The target was the tellurite resistance protein TerB from Flavobacterium.

Target sequence: MNTYEEKLSLLTEMIAFAKIDGQIHDREFRFLAVVAQQLKVEPEIFESLFNQPAEKVVMKSEHQRILQFYRLALLMQADGVLHDNEQVAIREMGINMGLSPFAMKSVLVEMQRSPTGMIDPDMLLALFRAQQN

Starting nanobody, numbered sequentially along the chain: QLQLVESGGGLVQAGGSLRLSCTASGSTYDAGWFRQGPGKEREFVAYIDADLGRTYYADSVKGRFTISRDNAKNTLYLQMNSLKSEDTAVYYCAALSVEYPEIPVWGKGTRVTVSS

Predicted structure:
Amino acid sequence: MNTYEEKLSLLTEMIAFAKIDGQIHDREFRFLAVVAQQLKVEPEIFESLFNQPAEKVVMKSEHQRILQFYRLALLMQADGVLHDNEQVAIREMGINMGLSPFAMKSVLVEMQRSPTGMIDPDMLLALFRAQQN
Amino acid sequence: QLQLVESGGGLVQAGGSLRLSCTASGSTYDAGWFRQGPGKEREFVAYIDADLGRTYYADSVKGRFTISRDNAKNTLYLQMNSLKSEDTAVYYCAALSVEYPEIPVWGKGTRVTVSS
């Protein structure tokens, strides 16, 4: 479970990631809003993060860091175009969270093979457990 | 099946340099170096993403370590400069084979000891 501070931090990180190539596209904004709602972050607080970023907080749970990687990967796919800057950044962000580059590669490959761009949460975790150093 | 053999480990003084090699029995795709220090979990050091043509480094080694490879020799390198006692570890190479890129293959490791 994420603390409230962790929830604001991860949303701030996602907003910054979505802005990496310029303005946030409508599909990306809608995805961010869905994530904020699922995390039970108030709409006014969520919207304020666009101008008042929350302080960065490192999630202690590996499970939560894997979920954050997956959220970033879904966000990257939201507009249907894979931008080089986002592909480079997501790997750097995952490495900074202590995630295996090989496991991240496997997840991204499986997501691209998926007709919806999504994979089963159990498969997500299994790919990290099988390839974690 | 792909096999990886590390070499170049040893004892080195702090501030010194060392180059590790990892020879593969066949062509590799993504490749990287990991290390495990005494009493610690294995950690990421450096990585090459073949699709992006980019290298990635752990913050603790940025600016001091350089990953590279020679595809003609099927050999991955880690140049380690400005070594610190904290760099003492068993260093492992890992790579994806071109034929079976789903699961990385690991070497058995080479020990690096950095003395004060």
């Amino acid at each position: 479970m994420n603390t409230y501070e962790e929830k604001l931090s991860l949303l701030t990180e996602m907003i910054a990631f979505a802005k990496i190539d310029g303005q946030i596209h409508d599909r990306e904004f809608r995805f961010l809003a869905v994530v904020a709602q699922q995390l039970k972050v108030e709409p006014e607080i969520f919207e304020s993060l666009f101008n008042q970023p929350a302080e960065k907080v490192v999630m202690k749970s590996e499970h939560q860091r894997i979920l954050q990687f997956y959220r970033l990967a879904l966000l990257m796919q939201a507009d249907g175009v894979l931008h080089d800057n986002e592909q480079v950044a997501i790997r750097e962000m995952g490495i900074n969270m202590g995630l295996s580059p090989f496991a991240m590669k496997s997840v991204l490959v499986e997501m691209q093979r998926s007709p919806t761009g999504m994979i089963d949460p159990d498969m997500l975790l299994a790919l990290f457990r099988a390839q974690q150093n | 099946q792909l096999q990886l053999v590390e070499s170049g480990g040893g004892l080195v003084q702090a501030g010194g340099s060392l180059r590790l090699s990892c020879t593969a029995s066949g062509s590799t795709y993504d490749a990287g170096w990991f290390r495990q220090g005494p009493g610690k979990e294995r950690e990421f050091v450096a990585y090459i993403d073949a699709d992006l043509g980019r290298t990635y480094y752990a913050d603790s080694v940025k600016g001091r370590f350089t990953i590279s490879r020679d595809n003609a020799k099927n050999t991955l390198y880690l140049q380690m400069n400005s070594l610190k006692s904290e760099d003492t570890a068993v260093y492992y190479c890992a790579a994806l084979s071109v034929e079976y890129p789903e699961i990385p293959v690991w070497g058995k490791g080479t020990r690096v000891t950095v003395s004060s």

All structures and binding effects were predicted rather than measured, and may be mistaken.

The first mutant combined D30W and L52W, with the starting nanobody as its parent. Of the two designs, the better predicted binder was by far the parent. Binder D30 had formed a salt bridge with target K105, and binder L52 had rested against target Q87, V88 and R91. The mutant could not be placed reliably on the target. Loss of the charge pair and crowding by the bulky indole rings were both plausible causes.

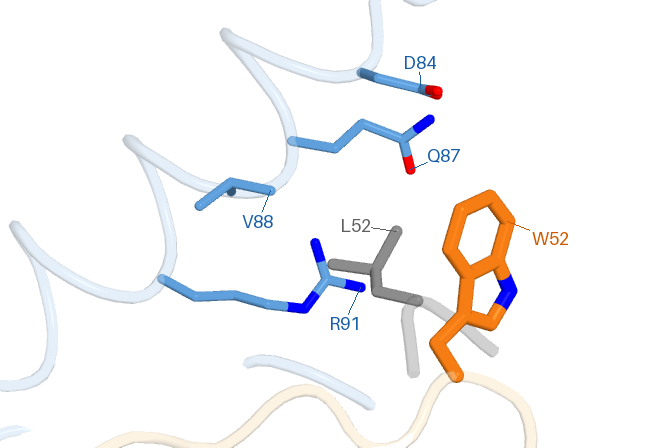
L52W is overlaid on the parent's pose near target D84, Q87, V88 and R91, with the old side chain gray, the new one orange and target residues blue. Dashes in these pictures mark polar contacts in a single prediction; the discussion ignores those that don't recur across predictions.

When D30L and D51Q were introduced into the parent, predicted binding was greatly weakened. Both binder aspartates had paired with target K105, and the mutant had no well-defined binding pose. Leucine is nonpolar and glutamine is neutral, so the lysine probably lost much of the negative charge that had accommodated it at the interface.

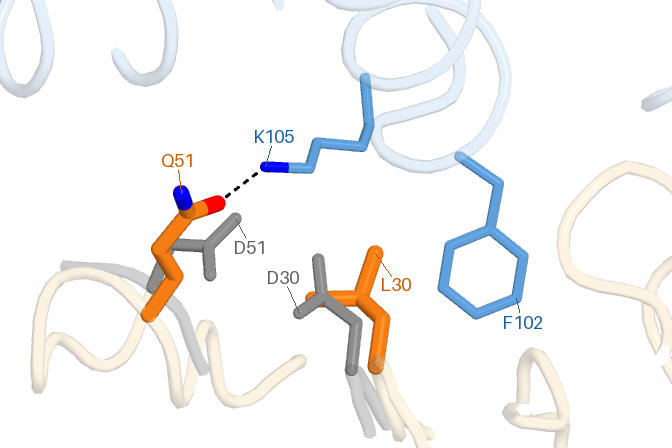
D30L and D51Q are shown with target F102 and K105.

For Y56Q with P104Y, the prediction was severely impaired binding. Binder Y56 had lain across target V88, R91, E92 and I95, while binder P104 had touched target F102 and Q131. No dependable complex emerged. Glutamine may have been a poor substitute for a broad ring on a helical surface, or tyrosine too large for the proline's place.

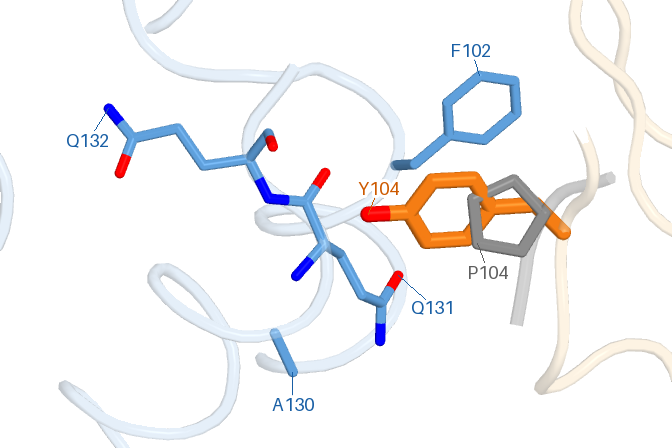
P104Y is overlaid on the parent's pose beside target F102, A130, Q131 and Q132.

For the E102N mutant, the computed strength of binding grew. Binder E102 had only grazed target S106 and Q131, and the asparagine grazed S106 alone. Elsewhere, binder D30 added close packing to its salt bridge with target K105. These small shifts did not clearly explain the gain, although removing a charge with no partner at the edge of the interface may have helped. This mutant became the parent.

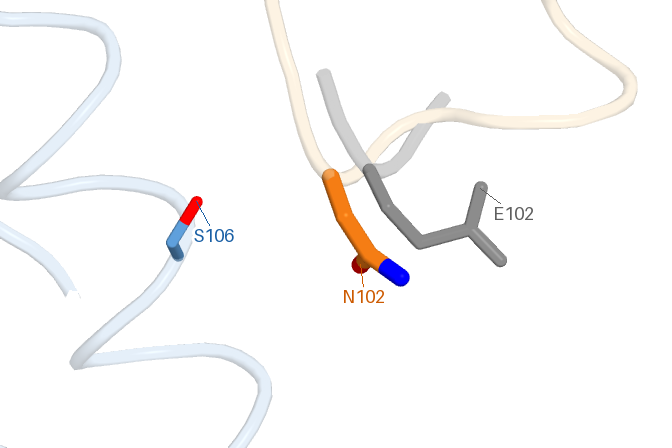
E102N is shown beside target S106.

The pairing of D49T and P104L was likely a setback. Binder D49 had lain against target R91 and formed salt bridges with both R91 and K105, whereas threonine made no consistent contact. Binder D51 also lost its bridge to K105, and binder L52 left target Q87 and V88, though binder R54 gained a bridge to target D84. Leucine at binder position 104 still met target F102, which made the missing carboxylate the more probable cause.

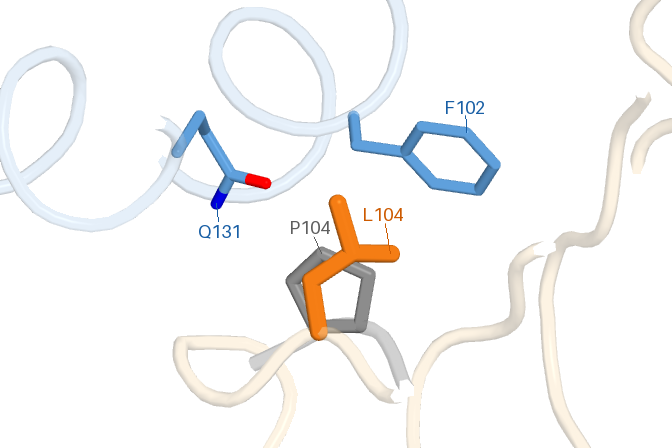
P104L is shown with target F102 and Q131.

D30K was evaluated for its effect on binding, and the prediction was strongly unfavorable. In the parent, binder D30 had sat against target F102 and K105 and paired with the latter's charge. The mutant found no convincing pose. This single mutation showed that the position mattered on its own, presumably here because an attraction had become a repulsion between two lysines.

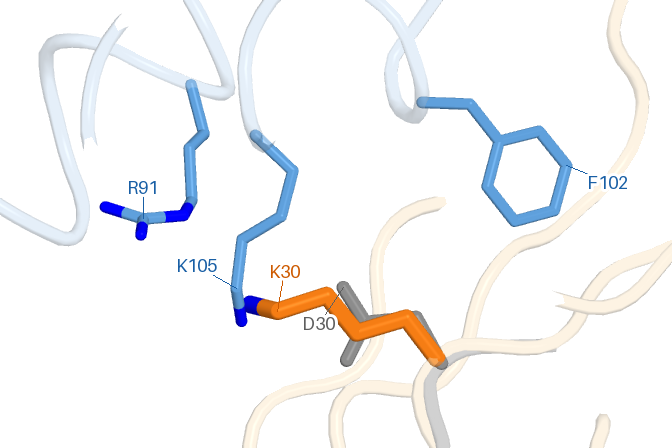
D30K is overlaid on the parent's pose near target R91, F102 and K105.

Between the parent and the Y47R mutant, the parent was predicted to bind much better. The ring of binder Y47 had covered target P101 and F102, and with arginine the nanobody's placement became uncertain. Proline and phenylalanine offer nonpolar faces well suited to an aromatic partner. Arginine probably gave up that fit while bringing positive charge near target R91 and K105.

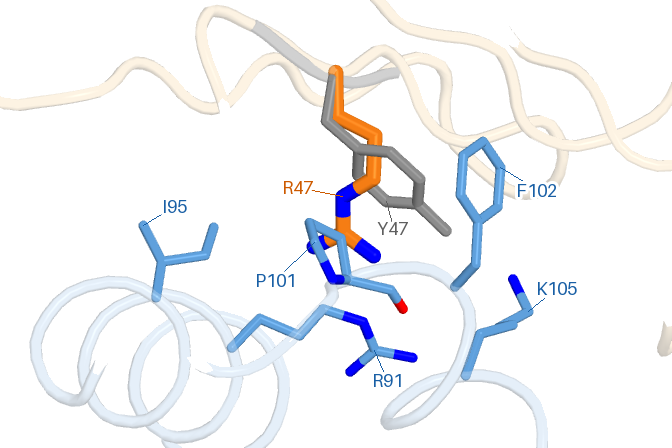
Y47R is overlaid on the parent's pose among target R91, I95, P101, F102 and K105.

When Y100P and P104A were introduced together, modelled binding improved. Neither tyrosine nor proline at binder position 100 touched the target consistently. Binder A104 retained the proline's contact with target F102 and added a backbone hydrogen bond to target Q131, while the neighboring binder I103 settled against target A130. Unlike proline, alanine has a backbone NH and greater conformational freedom, either of which could have enabled the new bond. Y100P might also have shaped the loop, so neither mutation could be credited alone. Both joined E102N in the new parent.

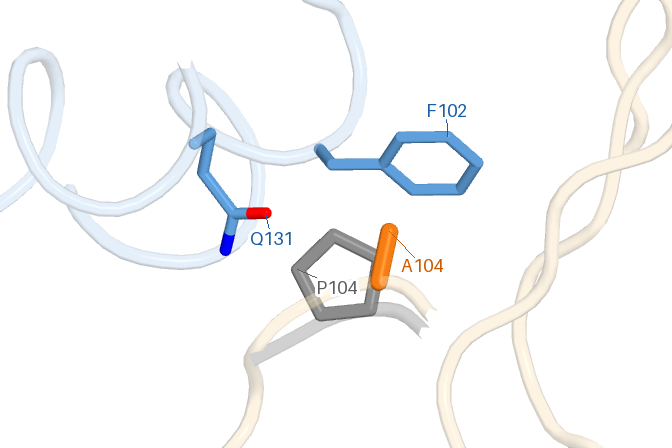
P104A is shown with target F102 and Q131.

The computed result for A31D with N102Y was impaired binding. Binder residue 31 only brushed target F102, before and after. Binder N102 had made a backbone hydrogen bond to target Q131; the tyrosine kept it, added another to target S106 and leaned on target V109. Binder L96 also reached target K105. These extra contacts did not account for the decline, though partly burying an unpaired aspartate at position 31 may have been costly.

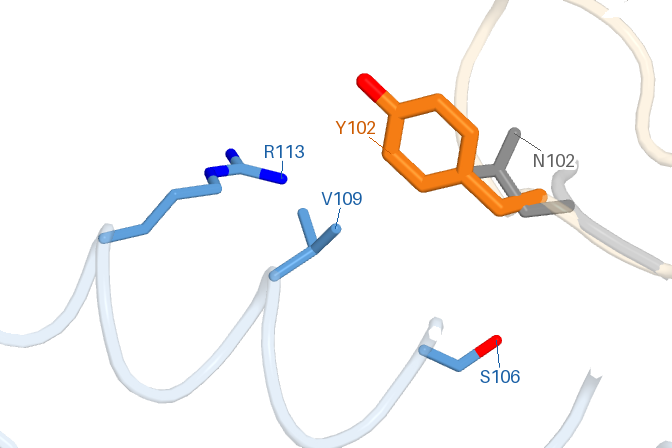
N102Y is shown with target S106, V109 and R113.

For the mutant carrying D51S and A95G, the predicted strength of binding shrank sharply. Serine replaced the salt bridge from binder D51 to target K105 with a hydrogen bond, and binder I103 lost contact with target A130. Binder residue 95 remained only marginally in touch with target F102. A neutral hydroxyl may have been an inadequate partner for the lysine, and glycine may have loosened the base of the binder's third loop.

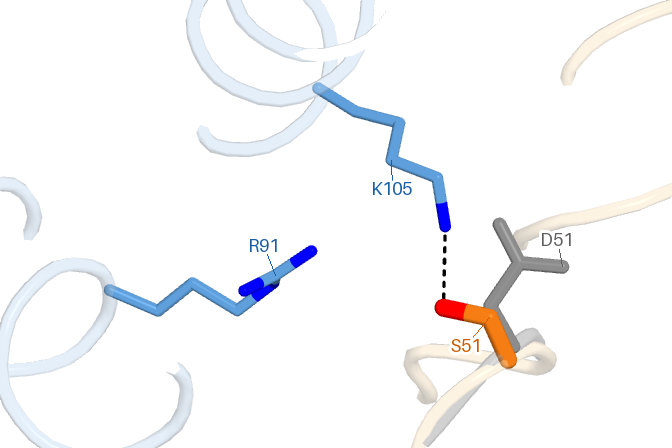
D51S is shown with target R91 and K105.

D49G combined with Y56Q was likely a major setback. The mutations removed both the binder carboxylate that bridged target R91 and K105 and the binder ring that spanned target V88, R91, E92 and I95. The resulting pose was too uncertain to interpret. R91 presumably lost a charge partner and a packing partner at once, but Y56Q again came with another mutation, so its own cost was unknown.

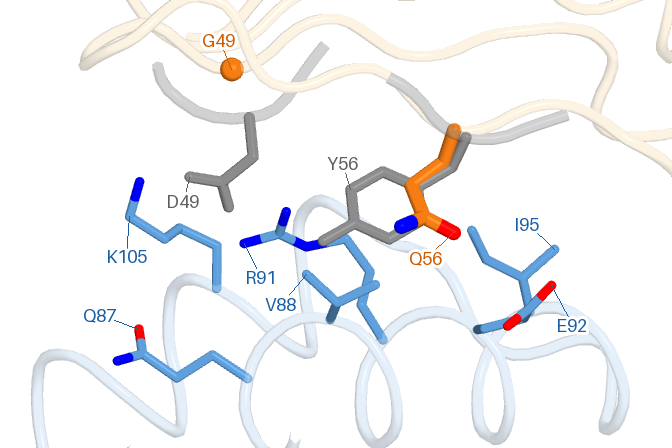
Y56Q and D49G are shown with target Q87, V88, R91, E92, I95 and K105.

R54L and A95V were evaluated together, and the computed effect on binding was highly unfavorable. Leucine kept the contact of binder R54 with target V88 and also met target D84, while binder V95, like alanine, scarcely reached target F102. Binder K62 gained a salt bridge with target E92, and binder L96 met target K105. However, binder D49 and L52 no longer packed against target R91, nor binder D30 against F102. The branched valine may have displaced its neighbors, or leucine may have suited the acidic D84 poorly.

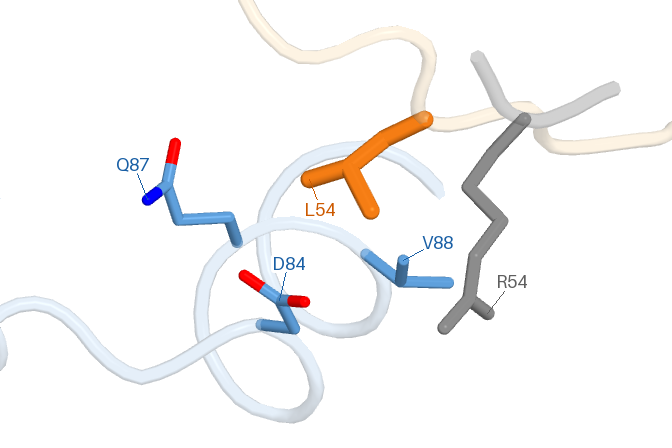
R54L is shown with target D84, Q87 and V88.

Of the parent and the mutant bearing D49Q and A95F, the parent was expected to be much the stronger binder. Binder Q49 still lay against target R91 but formed neither of the aspartate's salt bridges, and binder F95 hardly touched target F102 despite its size. Binder Y47 gained a hydrogen bond to R91, but binder D51 lost its bridge to target K105, binder D30 left F102, and binder L52 left target Q87. The result fitted a need for negative charge at position 49, although phenylalanine could also have strained the binder.

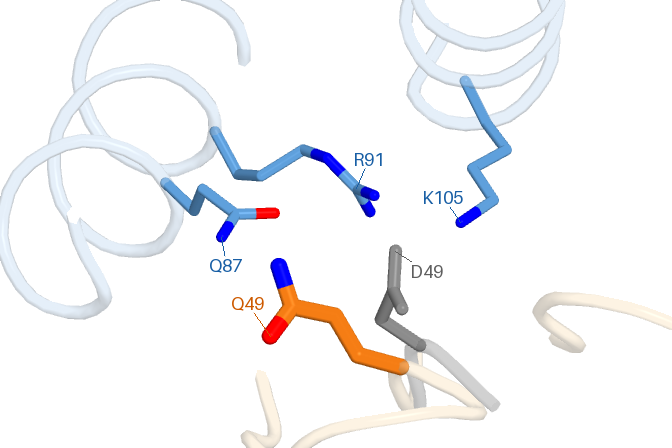
D49Q is shown with target Q87, R91 and K105.

When L52I was introduced into the parent, predicted binding was left essentially unchanged. Isoleucine covered target Q87, V88 and R91 as leucine had, suggesting that either aliphatic shape suited this patch. Binder Y56 gained a hydrogen bond to the backbone of V88, and binder K62 a salt bridge with target E92, without evident benefit. The mutation was not carried forward.

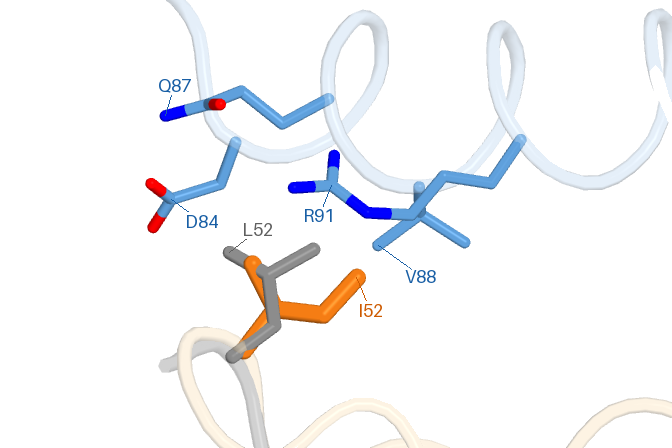
L52I is shown with target D84, Q87, V88 and R91.

For D30N, the calculation indicated greatly impaired binding. Binder D30 had contacted target F102 and formed a salt bridge with target K105, and the mutant could not be positioned with confidence. Asparagine closely matches aspartate in size and shape, so the result implied that the negative charge itself was needed.

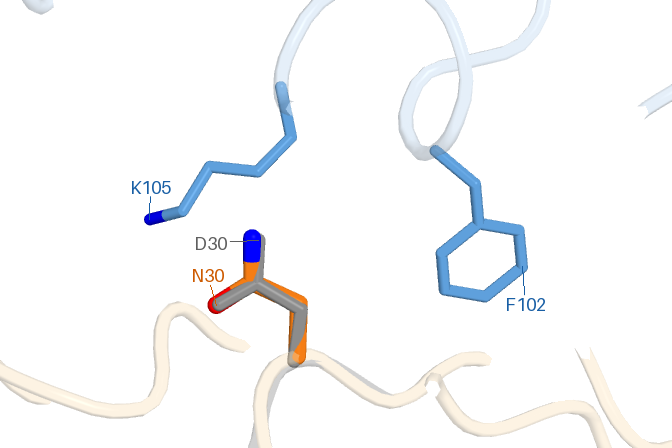
D30N is overlaid on the parent's pose beside target F102 and K105.

The best design overall carried Y100P, E102N and P104A. It had a confidently modelled interface and was predicted to bind far better than the starting nanobody.

Final sequence: QLQLVESGGGLVQAGGSLRLSCTASGSTYDAGWFRQGPGKEREFVAYIDADLGRTYYADSVKGRFTISRDNAKNTLYLQMNSLKSEDTAVYYCAALSVEPPNIAVWGKGTRVTVSS

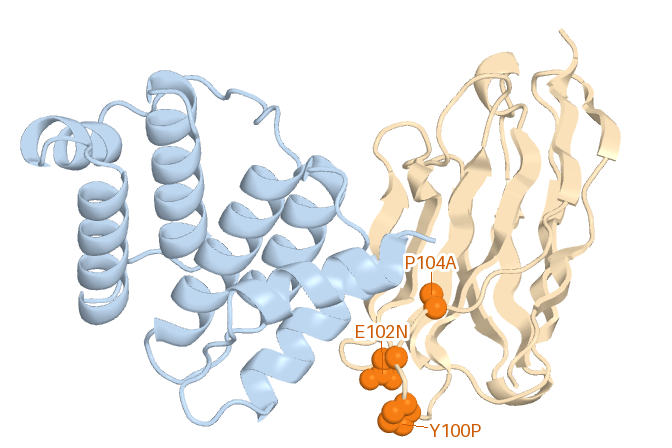
The whole final complex is shown with the target pale blue, the binder pale orange and the side chains that differ from the start as orange spheres.

Taken together, the predictions favored a binder that met target K105 with aspartates at positions 30, 49 and 51, with D49 also bridging to target R91. The evidence was most direct for D30, since the other two were only mutated alongside other positions. Beside this charged patch, target P101 and F102 were covered by aromatic and aliphatic side chains, namely binder F34, F44, Y47, A94, L96 and A104, of which only Y47 was tested alone. The target helix from Q87 to I95 was well served by tyrosine at binder position 56 and by leucine or isoleucine at 52. In the binder's third loop, the favored combination was P100, N102 and A104, with backbone hydrogen bonds to target Q131 and with binder I103 against target A130.

The predictions argued against neutralizing or reversing the acidic cluster and against exchanging the interface tyrosines for polar or charged residues. They also suggested keeping alanine at binder position 95, although it was never mutated alone. Additional contacts were not in themselves a sign of better predicted binding.